A phenylalanine, with polar and charged neighbors around it, marks the site explored here on an NlpC/P60 family protein from Selenomonadales. The binder is an 81-residue helical miniprotein. All structures and binding outcomes below are computed, not measured.

Target: MPAISDLVGKPFLDDAMGPDSYCCWGLAVEVFRRFGVCLPDYRAACASVASGIAEKGGEWVRCGGEMPVPALMLFTTAGICDHVGVYLGSEKFIHAHEMGGVTVVPTNHIFWKKRIEGYYRPGWLP

Starting binder, the first running best: NEYLERLSALYDAKIALKRYFARNGIGADRAAAVRSARRFFRREGYEFLLPYAGRRVDIVLEDLRAGRSRFDPERWMAVLQ

Co-folded model of the target and the binder:
């Protein structure tokens, strides 16, 4: 697993792609890049990216069974998919969110567990 | 943890109300916005917020006017104390 601990504690900022601050999508792009995977530059708000993937899928493949590492995680707020994070394995994910900036969180965390819409892998990769 | 469950419900309510106002507008004035928010809270299952509807509307309106998306858990939780 690539080093990602230096990301923890960085602040959340809308539309930020790093290195000093991140939105949810910007953090996901950087984490995937560290795993050697380049994600598309959607140039859209985190909520639009999340809802777009959830509704249409497009180039992303929803995972069943055992989750790959990394996997994109989608989350809901009040019934609408509007947030993303990155599954790191070992029942943990990393994300940038307005409440805490960049944090690593267990997948069974009370606040986040019920919000998980699904896990996705890049469908453009073998 | 009761705190995290209450925080989760408050976060949903804040975002839901923000979406509602963004789609439908807030009405002619603050009083209209509060009446609209109370109807919304009753319809959508946020009745526990009815005593606090004025303060919730003020917070959301301030955030929308300033272009902020920041959520302050202590500010929102303090209203329920």
């Amino acid at each position: 697993m690539p080093a990602i601990s230096d990301l923890v504690g960085k602040p959340f900022l809308d539309d930020a792609m790093g290195p000093d601050s991140y939105c949810c999508w910007g953090l996901a792009v950087e984490v995937f890049r560290r795993f050697g995977v380049c994600l598309p530059d959607y140039r859209a708000a985190c909520a639009s990216v999340a809802s777009g993937i959830a509704e249409k899928g497009g180039e992303w493949v929803r995972c069943g069974g055992e989750m790959p590492v990394p996997a994109l995680m989608l989350f809901t707020t009040a019934g609408i998919c509007d947030h993303v994070g990155v599954y790191l394995g070992s029942e943990k994910f990393i994300h940038a969110h307005e409440m805490g900036g960049v944090t690593v969180v267990p997948t069974n965390h009370i606040f986040w567990k019920k919000r998980i819409e699904g896990y996705y892998r890049p469908g453009w990769l073998p | 943890n009761e705190y995290l469950e209450r925080l989760s419900a408050l976060y949903d309510a804040k975002i839901a109300l923000k979406r509602y106002f963004a789609r439908n507008g807030i009405g002619a004035d603050r009083a209209a916005a509060v009446r609209s928010a109370r109807r919304f809270f009753r319809r959508e299952g946020y009745e526990f917020l009815l005593p606090y509807a004025g303060r919730r509307v003020d917070i959301v309106l301030e955030d929308l006017r300033a272009g902020r998306s920041r959520f302050d858990p202590e500010r929102w939780m303090a209203v329920l104390q």

## Trial 1: Position 70

The binder's loop residue Arg70 makes a backbone hydrogen bond to target Glu98. What does Arg70Ile do?

Result: Predicted binding is weaker, and the edit is dropped. The variant has no reliable placement, but a branched, hydrophobic side chain may disfavor the loop shape behind that bond.

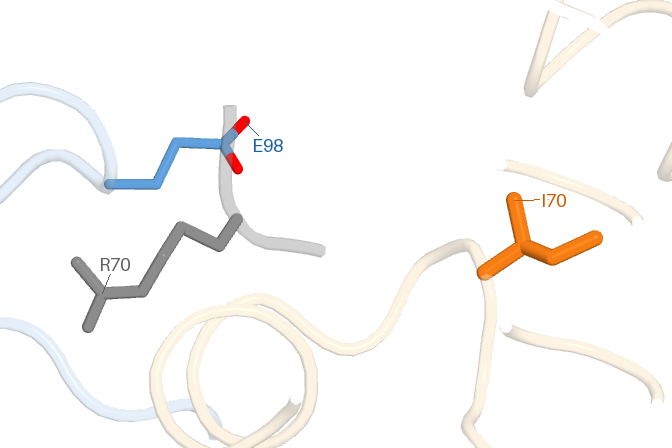
Arg70Ile near target Glu98, overlaid on the earlier pose, with the old side chain gray, the new one orange and the target blue. These views use one predicted model apiece and draw its polar contacts as dashes; the discussion ignores those that don't recur across predictions.

## Trial 2: Positions 7 and 19

On binder helix 1, Leu7 rests against the target's phenylalanine, Phe111. Binder Arg19 touches target Ile80, hydrogen-bonds to the Thr77 backbone and forms a salt bridge with Asp82. How do Leu7Asn and Arg19Trp fare?

Result: The pair is predicted to diminish binding greatly and is discarded. Losing a hydrophobic contact, a charge pair or both could be responsible.

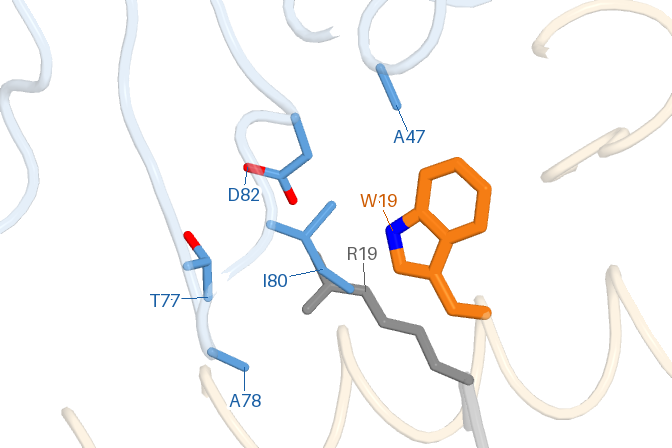
Arg19Trp with target Thr77, Ile80 and Asp82.

## Trial 3: Position 11

Binder Tyr11 lies against target Thr77, His97, Glu98 and Phe111, hydrogen-bonding to His97 and Glu98. What follows from Tyr11Thr?

Result: Predicted binding is far weaker, so tyrosine stays. Threonine also has a hydroxyl, but is probably too short to reach the same partners.

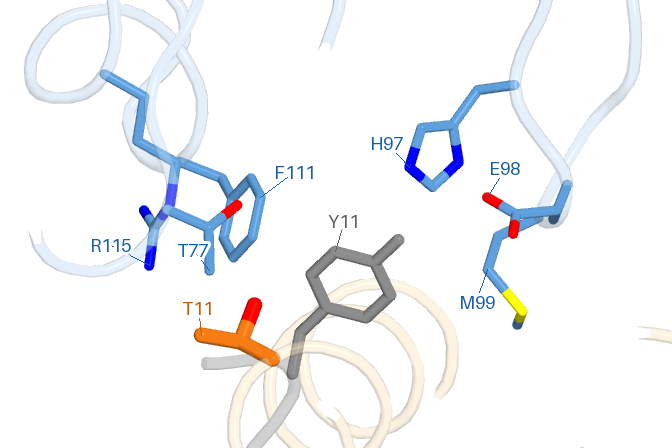
Tyr11Thr among target Thr77, His97, Glu98 and Phe111.

## Trial 4: Positions 12, 69 and 70

Binder Asp12 pairs with target Arg115 and contacts Ala78, hydrogen-bonding to its backbone. In the binder loop, Ser69 grazes target Phe12, Asp14 and Glu98, while Arg70 bonds to Glu98. What about Asp12Met, Ser69His and Arg70Lys?

Result: The set is rejected, with much weaker predicted binding. Methionine cannot keep the salt bridge, though the loop edits may also contribute.

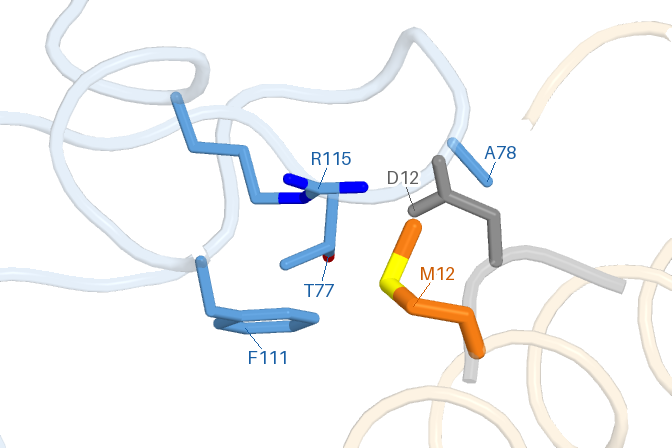
Asp12Met beside target Ala78 and Arg115.

## Trial 5: Positions 11, 19 and 71

Binder Tyr11 meets target His97 and Phe111, Arg19 pairs with target Asp82, and Phe71 leans on target Glu98 and Met99. What happens with Tyr11Leu, Arg19Asn and Phe71Asn?

Result: Predicted binding falls steeply, and none is kept. Two aromatic rings and a charge disappear together, so no single loss can be blamed.

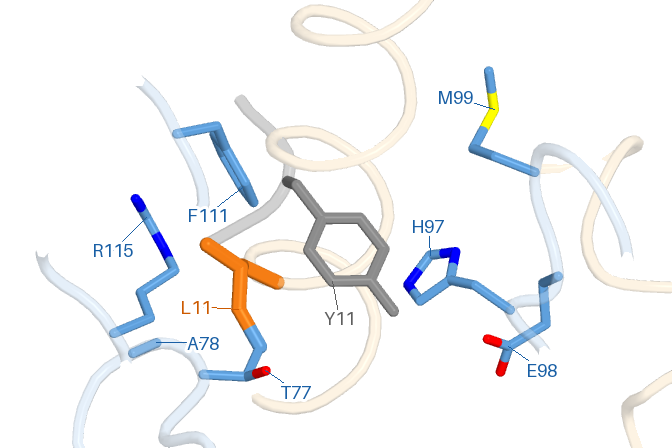
Tyr11Leu with target Thr77, His97, Glu98 and Phe111.

## Trial 6: Positions 5 and 8

Binder Glu5 brushes target Ile110, while Ser8 sits against target Phe111 and hydrogen-bonds to Lys114 and Arg115. What is the effect of Glu5Leu and Ser8Pro?

Result: They are predicted to diminish binding and are set aside. Proline lacks serine's hydroxyl and may distort helix 1, although its effect is not isolated.

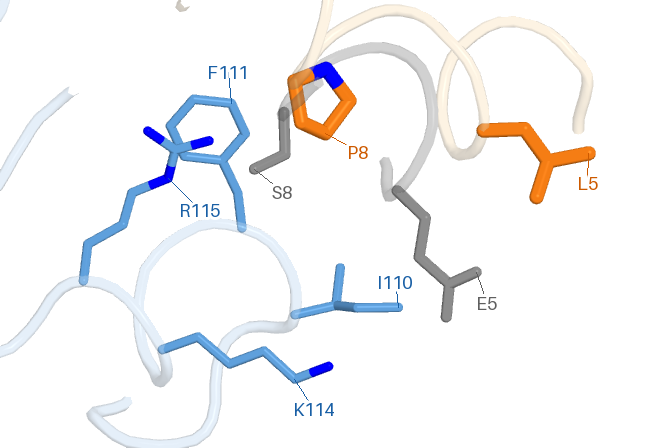
Ser8Pro and Glu5Leu near target Ile110, Phe111, Lys114 and Arg115.

## Trial 7: Position 70

Binder Arg70 still holds target Glu98 through a backbone hydrogen bond. How does Arg70Leu compare?

Result: Predicted binding is far weaker than for the running best, which stands. Leucine and isoleucine together suggest that greasy bulk suits this loop poorly, something the backbone contact alone does not explain.

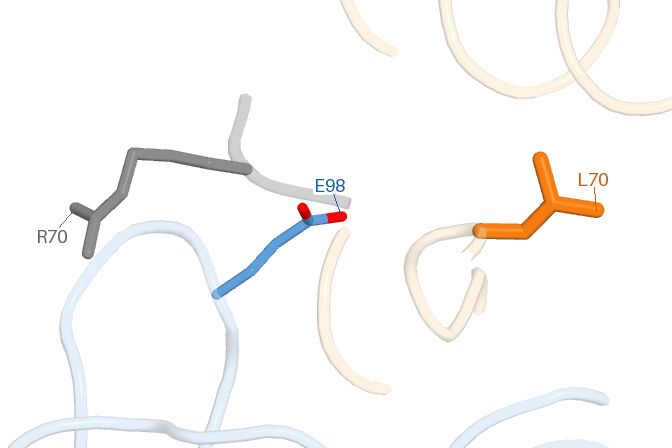
Arg70Leu near target Glu98, overlaid on the earlier pose.

## Trial 8: Position 59

Ile59, in binder helix 3, makes no lasting contact with the target. What does Ile59Met do?

Result: Predicted binding is stronger, and this becomes the running best. Met59 also stays off the target, but binder Ser69 gains a backbone hydrogen bond to target Asp14, and Pro73 settles against target Met99. The flexible methionine may adjust the binder's own packing and so reposition these residues.

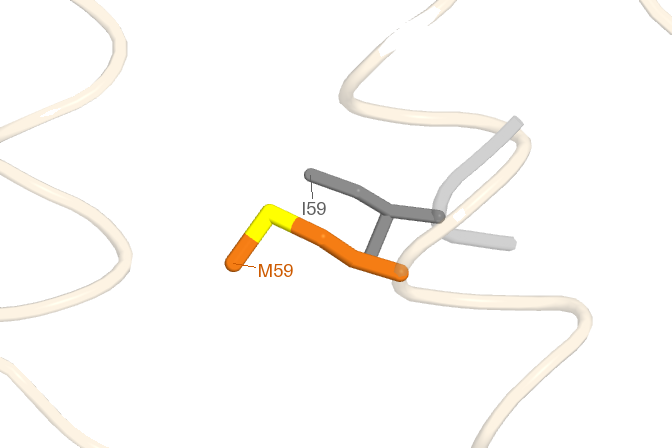
Ile59Met, with no target residue close enough to draw.

## Trial 9: Positions 5, 14 and 19

Binder Glu5 skims target Ile110, while Lys14 and Arg19 form salt bridges with target Glu98 and Asp82, respectively. What comes of Glu5Asp, Lys14Arg and Arg19Ile?

Result: They are predicted to diminish binding sharply and are dropped. Two edits preserve charge, which casts suspicion on isoleucine at a partly polar site, but altered side-chain lengths could matter too.

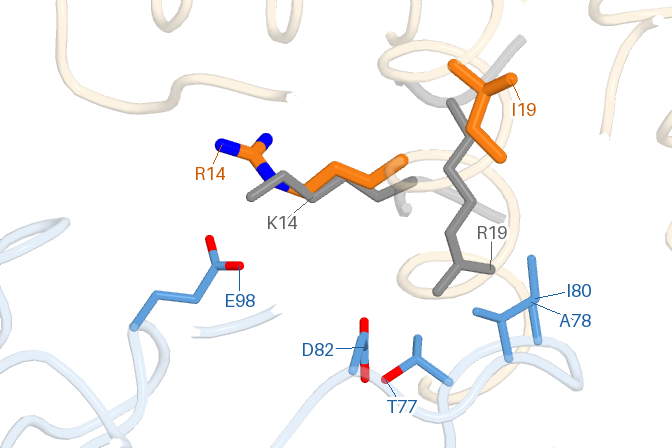
Lys14Arg and Arg19Ile near target Ile80, Asp82 and Glu98, overlaid on the earlier pose.

## Trial 10: Positions 19 and 70

Binder Arg19 engages target Thr77, Ile80 and Asp82, and Arg70 bonds to target Glu98. How do Arg19His and Arg70Gly fare?

Result: The pair is predicted to boost binding and joins the running best. His19 keeps only the Ile80 contact, and Gly70 just grazes Glu98. Elsewhere, binder Asp12 gains a salt bridge and Tyr46 a hydrogen bond to target Lys114, while Phe40 meets target Ala78. Asp12 leaves Ala78, and Tyr11 stops packing against Glu98. A resettled interface may outweigh these losses, though neither edit can be credited alone.

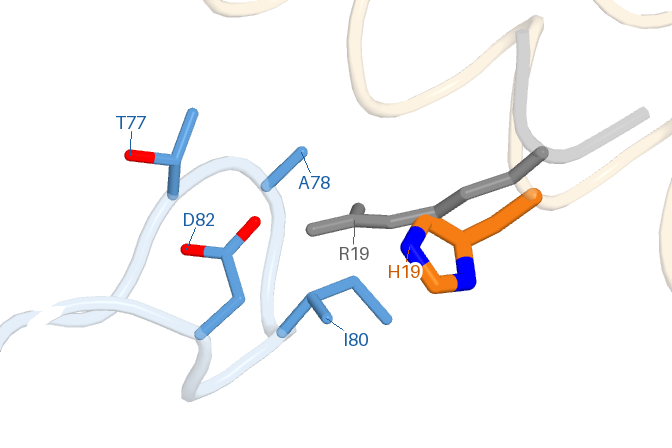
Arg19His with target Thr77, Ala78, Ile80 and Asp82.

## Trial 11: Positions 4, 5 and 11

Binder Leu4 covers target His109 and Ile110, Glu5 brushes Ile110, and Tyr11 hydrogen-bonds to target His97 and Glu98. What about Leu4Ser, Glu5Lys and Tyr11Arg?

Result: Predicted binding is much weaker, and the running best holds. The edits remove hydrophobic surface and add positive charge, plausibly a poor match near target Lys114 and Arg115.

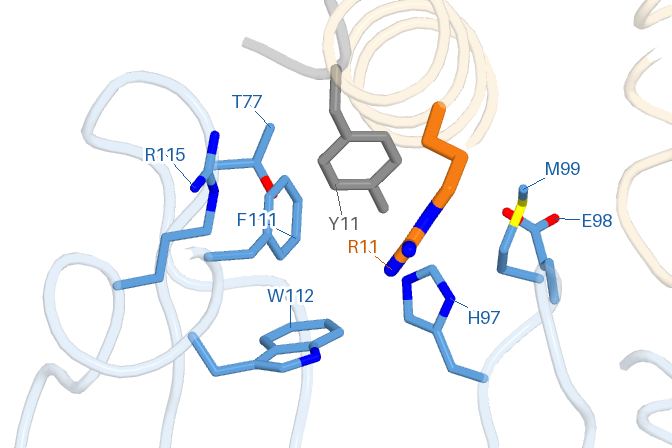
Tyr11Arg among target His97, Glu98, Phe111 and Arg115.

## Trial 12: Positions 4 and 71

Binder Leu4 contacts target His109 and Ile110, while Phe71 touches target Met99 and makes a backbone hydrogen bond to Glu98. What do Leu4Arg and Phe71Ile do?

Result: A large drop in predicted binding rules the pair out. Arginine may fit poorly against Ile110, and isoleucine may cover Met99 less well than a flat ring.

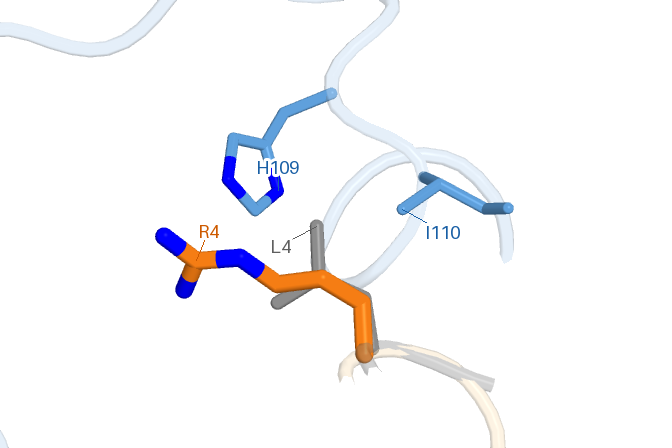
Leu4Arg beside target His109 and Ile110.

## Trial 13: Position 36

Ser36, in binder helix 2, has no persistent target contact. What follows from Ser36Ala?

Result: Predicted binding is far weaker, so serine stays. Alanine makes no steady contact either, yet binder Phe40 loses target Ala78 and Tyr46 loses target Lys114. The serine hydroxyl may help position this part of the binder.

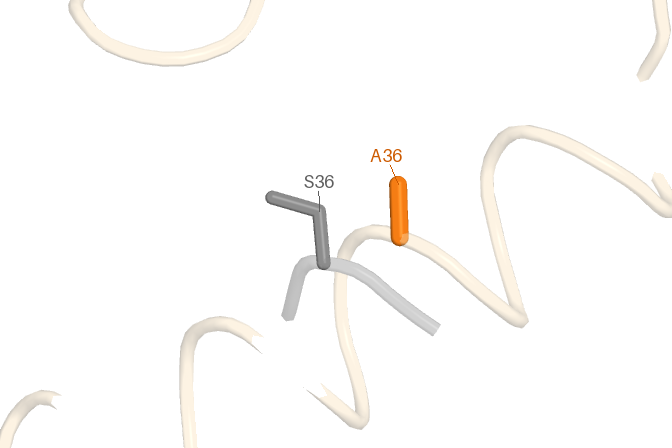
Ser36Ala, with the old binder overlaid on the new pose and no target residue close enough to draw.

## Trial 14: Positions 5, 7 and 40

Binder Glu5 skims target Ile110, Leu7 meets target Phe111, and Phe40 rests on target Ala78. What happens with Glu5Asp, Leu7Phe and Phe40Leu?

Result: The set is predicted to diminish binding greatly and is discarded. Phe7 keeps Phe111 and, along with binder Tyr11, reaches target Met99, but Asp5 and Leu40 make no steady contact. Binder Leu4 loses target His109, and Ser8 loses Phe111 and its backbone bond to target Arg115. The larger ring may nudge helix 1 out of place.

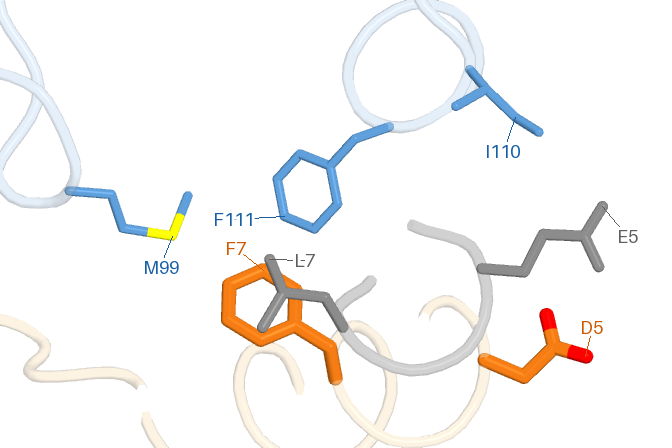
Leu7Phe and Glu5Asp with target Met99, Ile110 and Phe111.

## Trial 15: Positions 8, 11 and 73

Binder Ser8 and Tyr11 both touch target Phe111 and hydrogen-bond nearby, while Pro73 lies against target Met99. How do Ser8Gln, Tyr11Trp and Pro73Asn fare?

Result: Predicted binding is much weaker, and none is kept. Larger side chains at 8 and 11 could crowd Phe111 and misalign the hydrogen bonds.

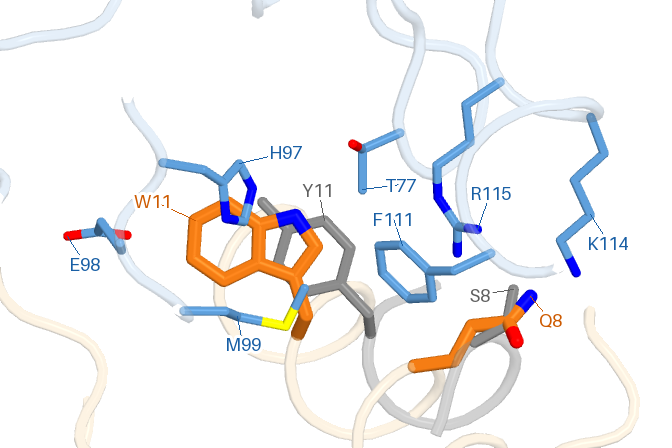
Tyr11Trp and Ser8Gln near target His97, Glu98, Phe111, Lys114 and Arg115.

## Trial 16: Position 15

Binder Ile15, on helix 1, presses against target Thr77. What does Ile15Val do?

Result: Predicted binding is essentially unchanged, and the running best keeps isoleucine. Valine still reaches Thr77, suggesting that the extra carbon adds little.

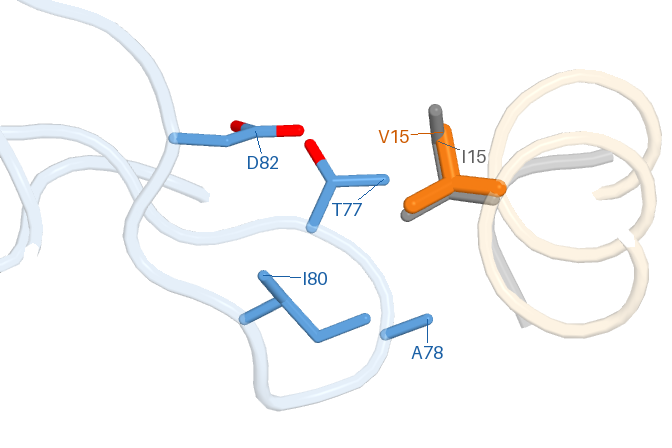
Ile15Val with target Thr77, Ala78, Ile80 and Asp82.

## Trial 17: Positions 56, 69 and 73

Binder Arg56, in helix 3, has no steady target contact. Ser69 now only grazes target Asp14 and Glu98, and Pro73, in helix 4, touches target Met99. What comes of Arg56Met, Ser69Lys and Pro73Arg?

Result: Together they are predicted to boost binding, and all enter the running best. Lys69 forms a salt bridge with Asp14, while Arg73 lies against Met99 and hydrogen-bonds to its backbone. Binder Gly70 gains a backbone bond to Glu98, and Met56 stays off the target. The new polar contacts probably help, though no edit is tested alone.

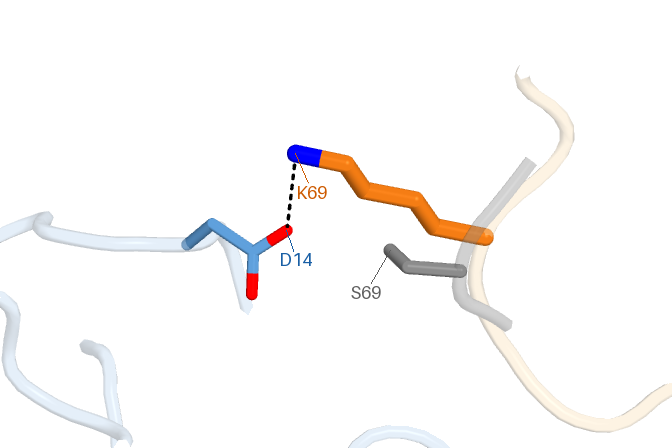
Ser69Lys beside target Asp14.

## Trial 18: Positions 5, 7 and 8

Binder Glu5 brushes target Ile110, Leu7 and Ser8 meet target Phe111, and Ser8 bonds to target Lys114 and Arg115. What about Glu5Asp, Leu7Asn and Ser8His?

Result: Predicted binding is far weaker, and the edits are dropped. The variant cannot be placed reliably, but polar asparagine and bulky histidine may both fit poorly against Phe111.

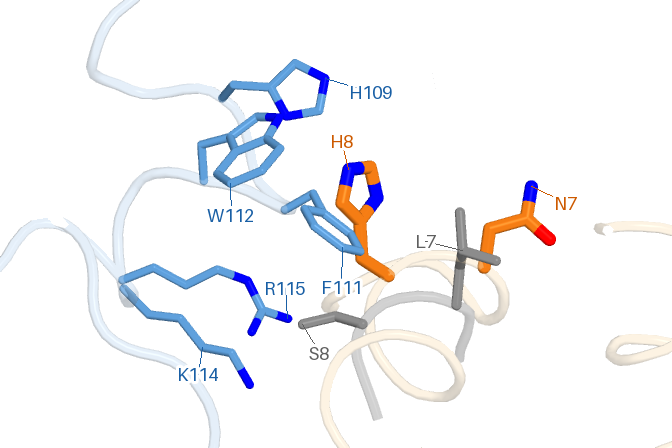
Ser8His and Leu7Asn near target Phe111, Lys114 and Arg115, overlaid on the earlier pose.

## What this target wants

The overall best comes from trial 17 and carries Arg19His, Arg56Met, Ile59Met, Ser69Lys, Arg70Gly and Pro73Arg. Its interface is confidently modelled, and its predicted binding is far stronger than the starting binder's.

Best binder: NEYLERLSALYDAKIALKHYFARNGIGADRAAAVRSARRFFRREGYEFLLPYAGRMVDMVLEDLRAGRKGFDRERWMAVLQ

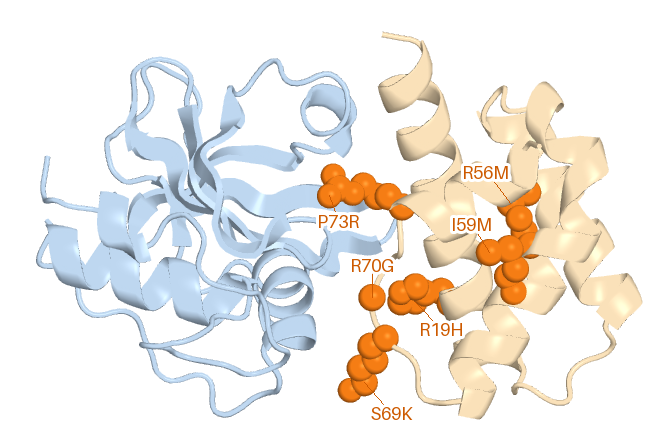
The whole final complex, with the target pale blue, the binder pale orange and side chains that differ from the start as orange spheres.

The predictions favor a helix 1 fitted closely around target Phe111. Binder Tyr11 supplies both a ring for packing and hydrogen bonds to target His97 and Glu98. Combined edits also point to leucines at binder positions 4 and 7, a small serine at 8, and aspartate at 12 facing target Lys114 and Arg115. Position 15 accepts isoleucine or valine, and histidine serves at 19 alongside Gly70.

Around the binder's loop, the favored combination is lysine at 69 for target Asp14, glycine at 70 for a backbone bond to target Glu98, and phenylalanine at 71 and arginine at 73 against target Met99. Away from the interface, binder Ser36 and Met59 appear to support other residues' contacts.

The predictions argue against replacing Tyr11 or Ser36 and against leucine or isoleucine at 70. Less directly, they discourage polar residues at 4 and 7, and proline or added bulk beside target Phe111.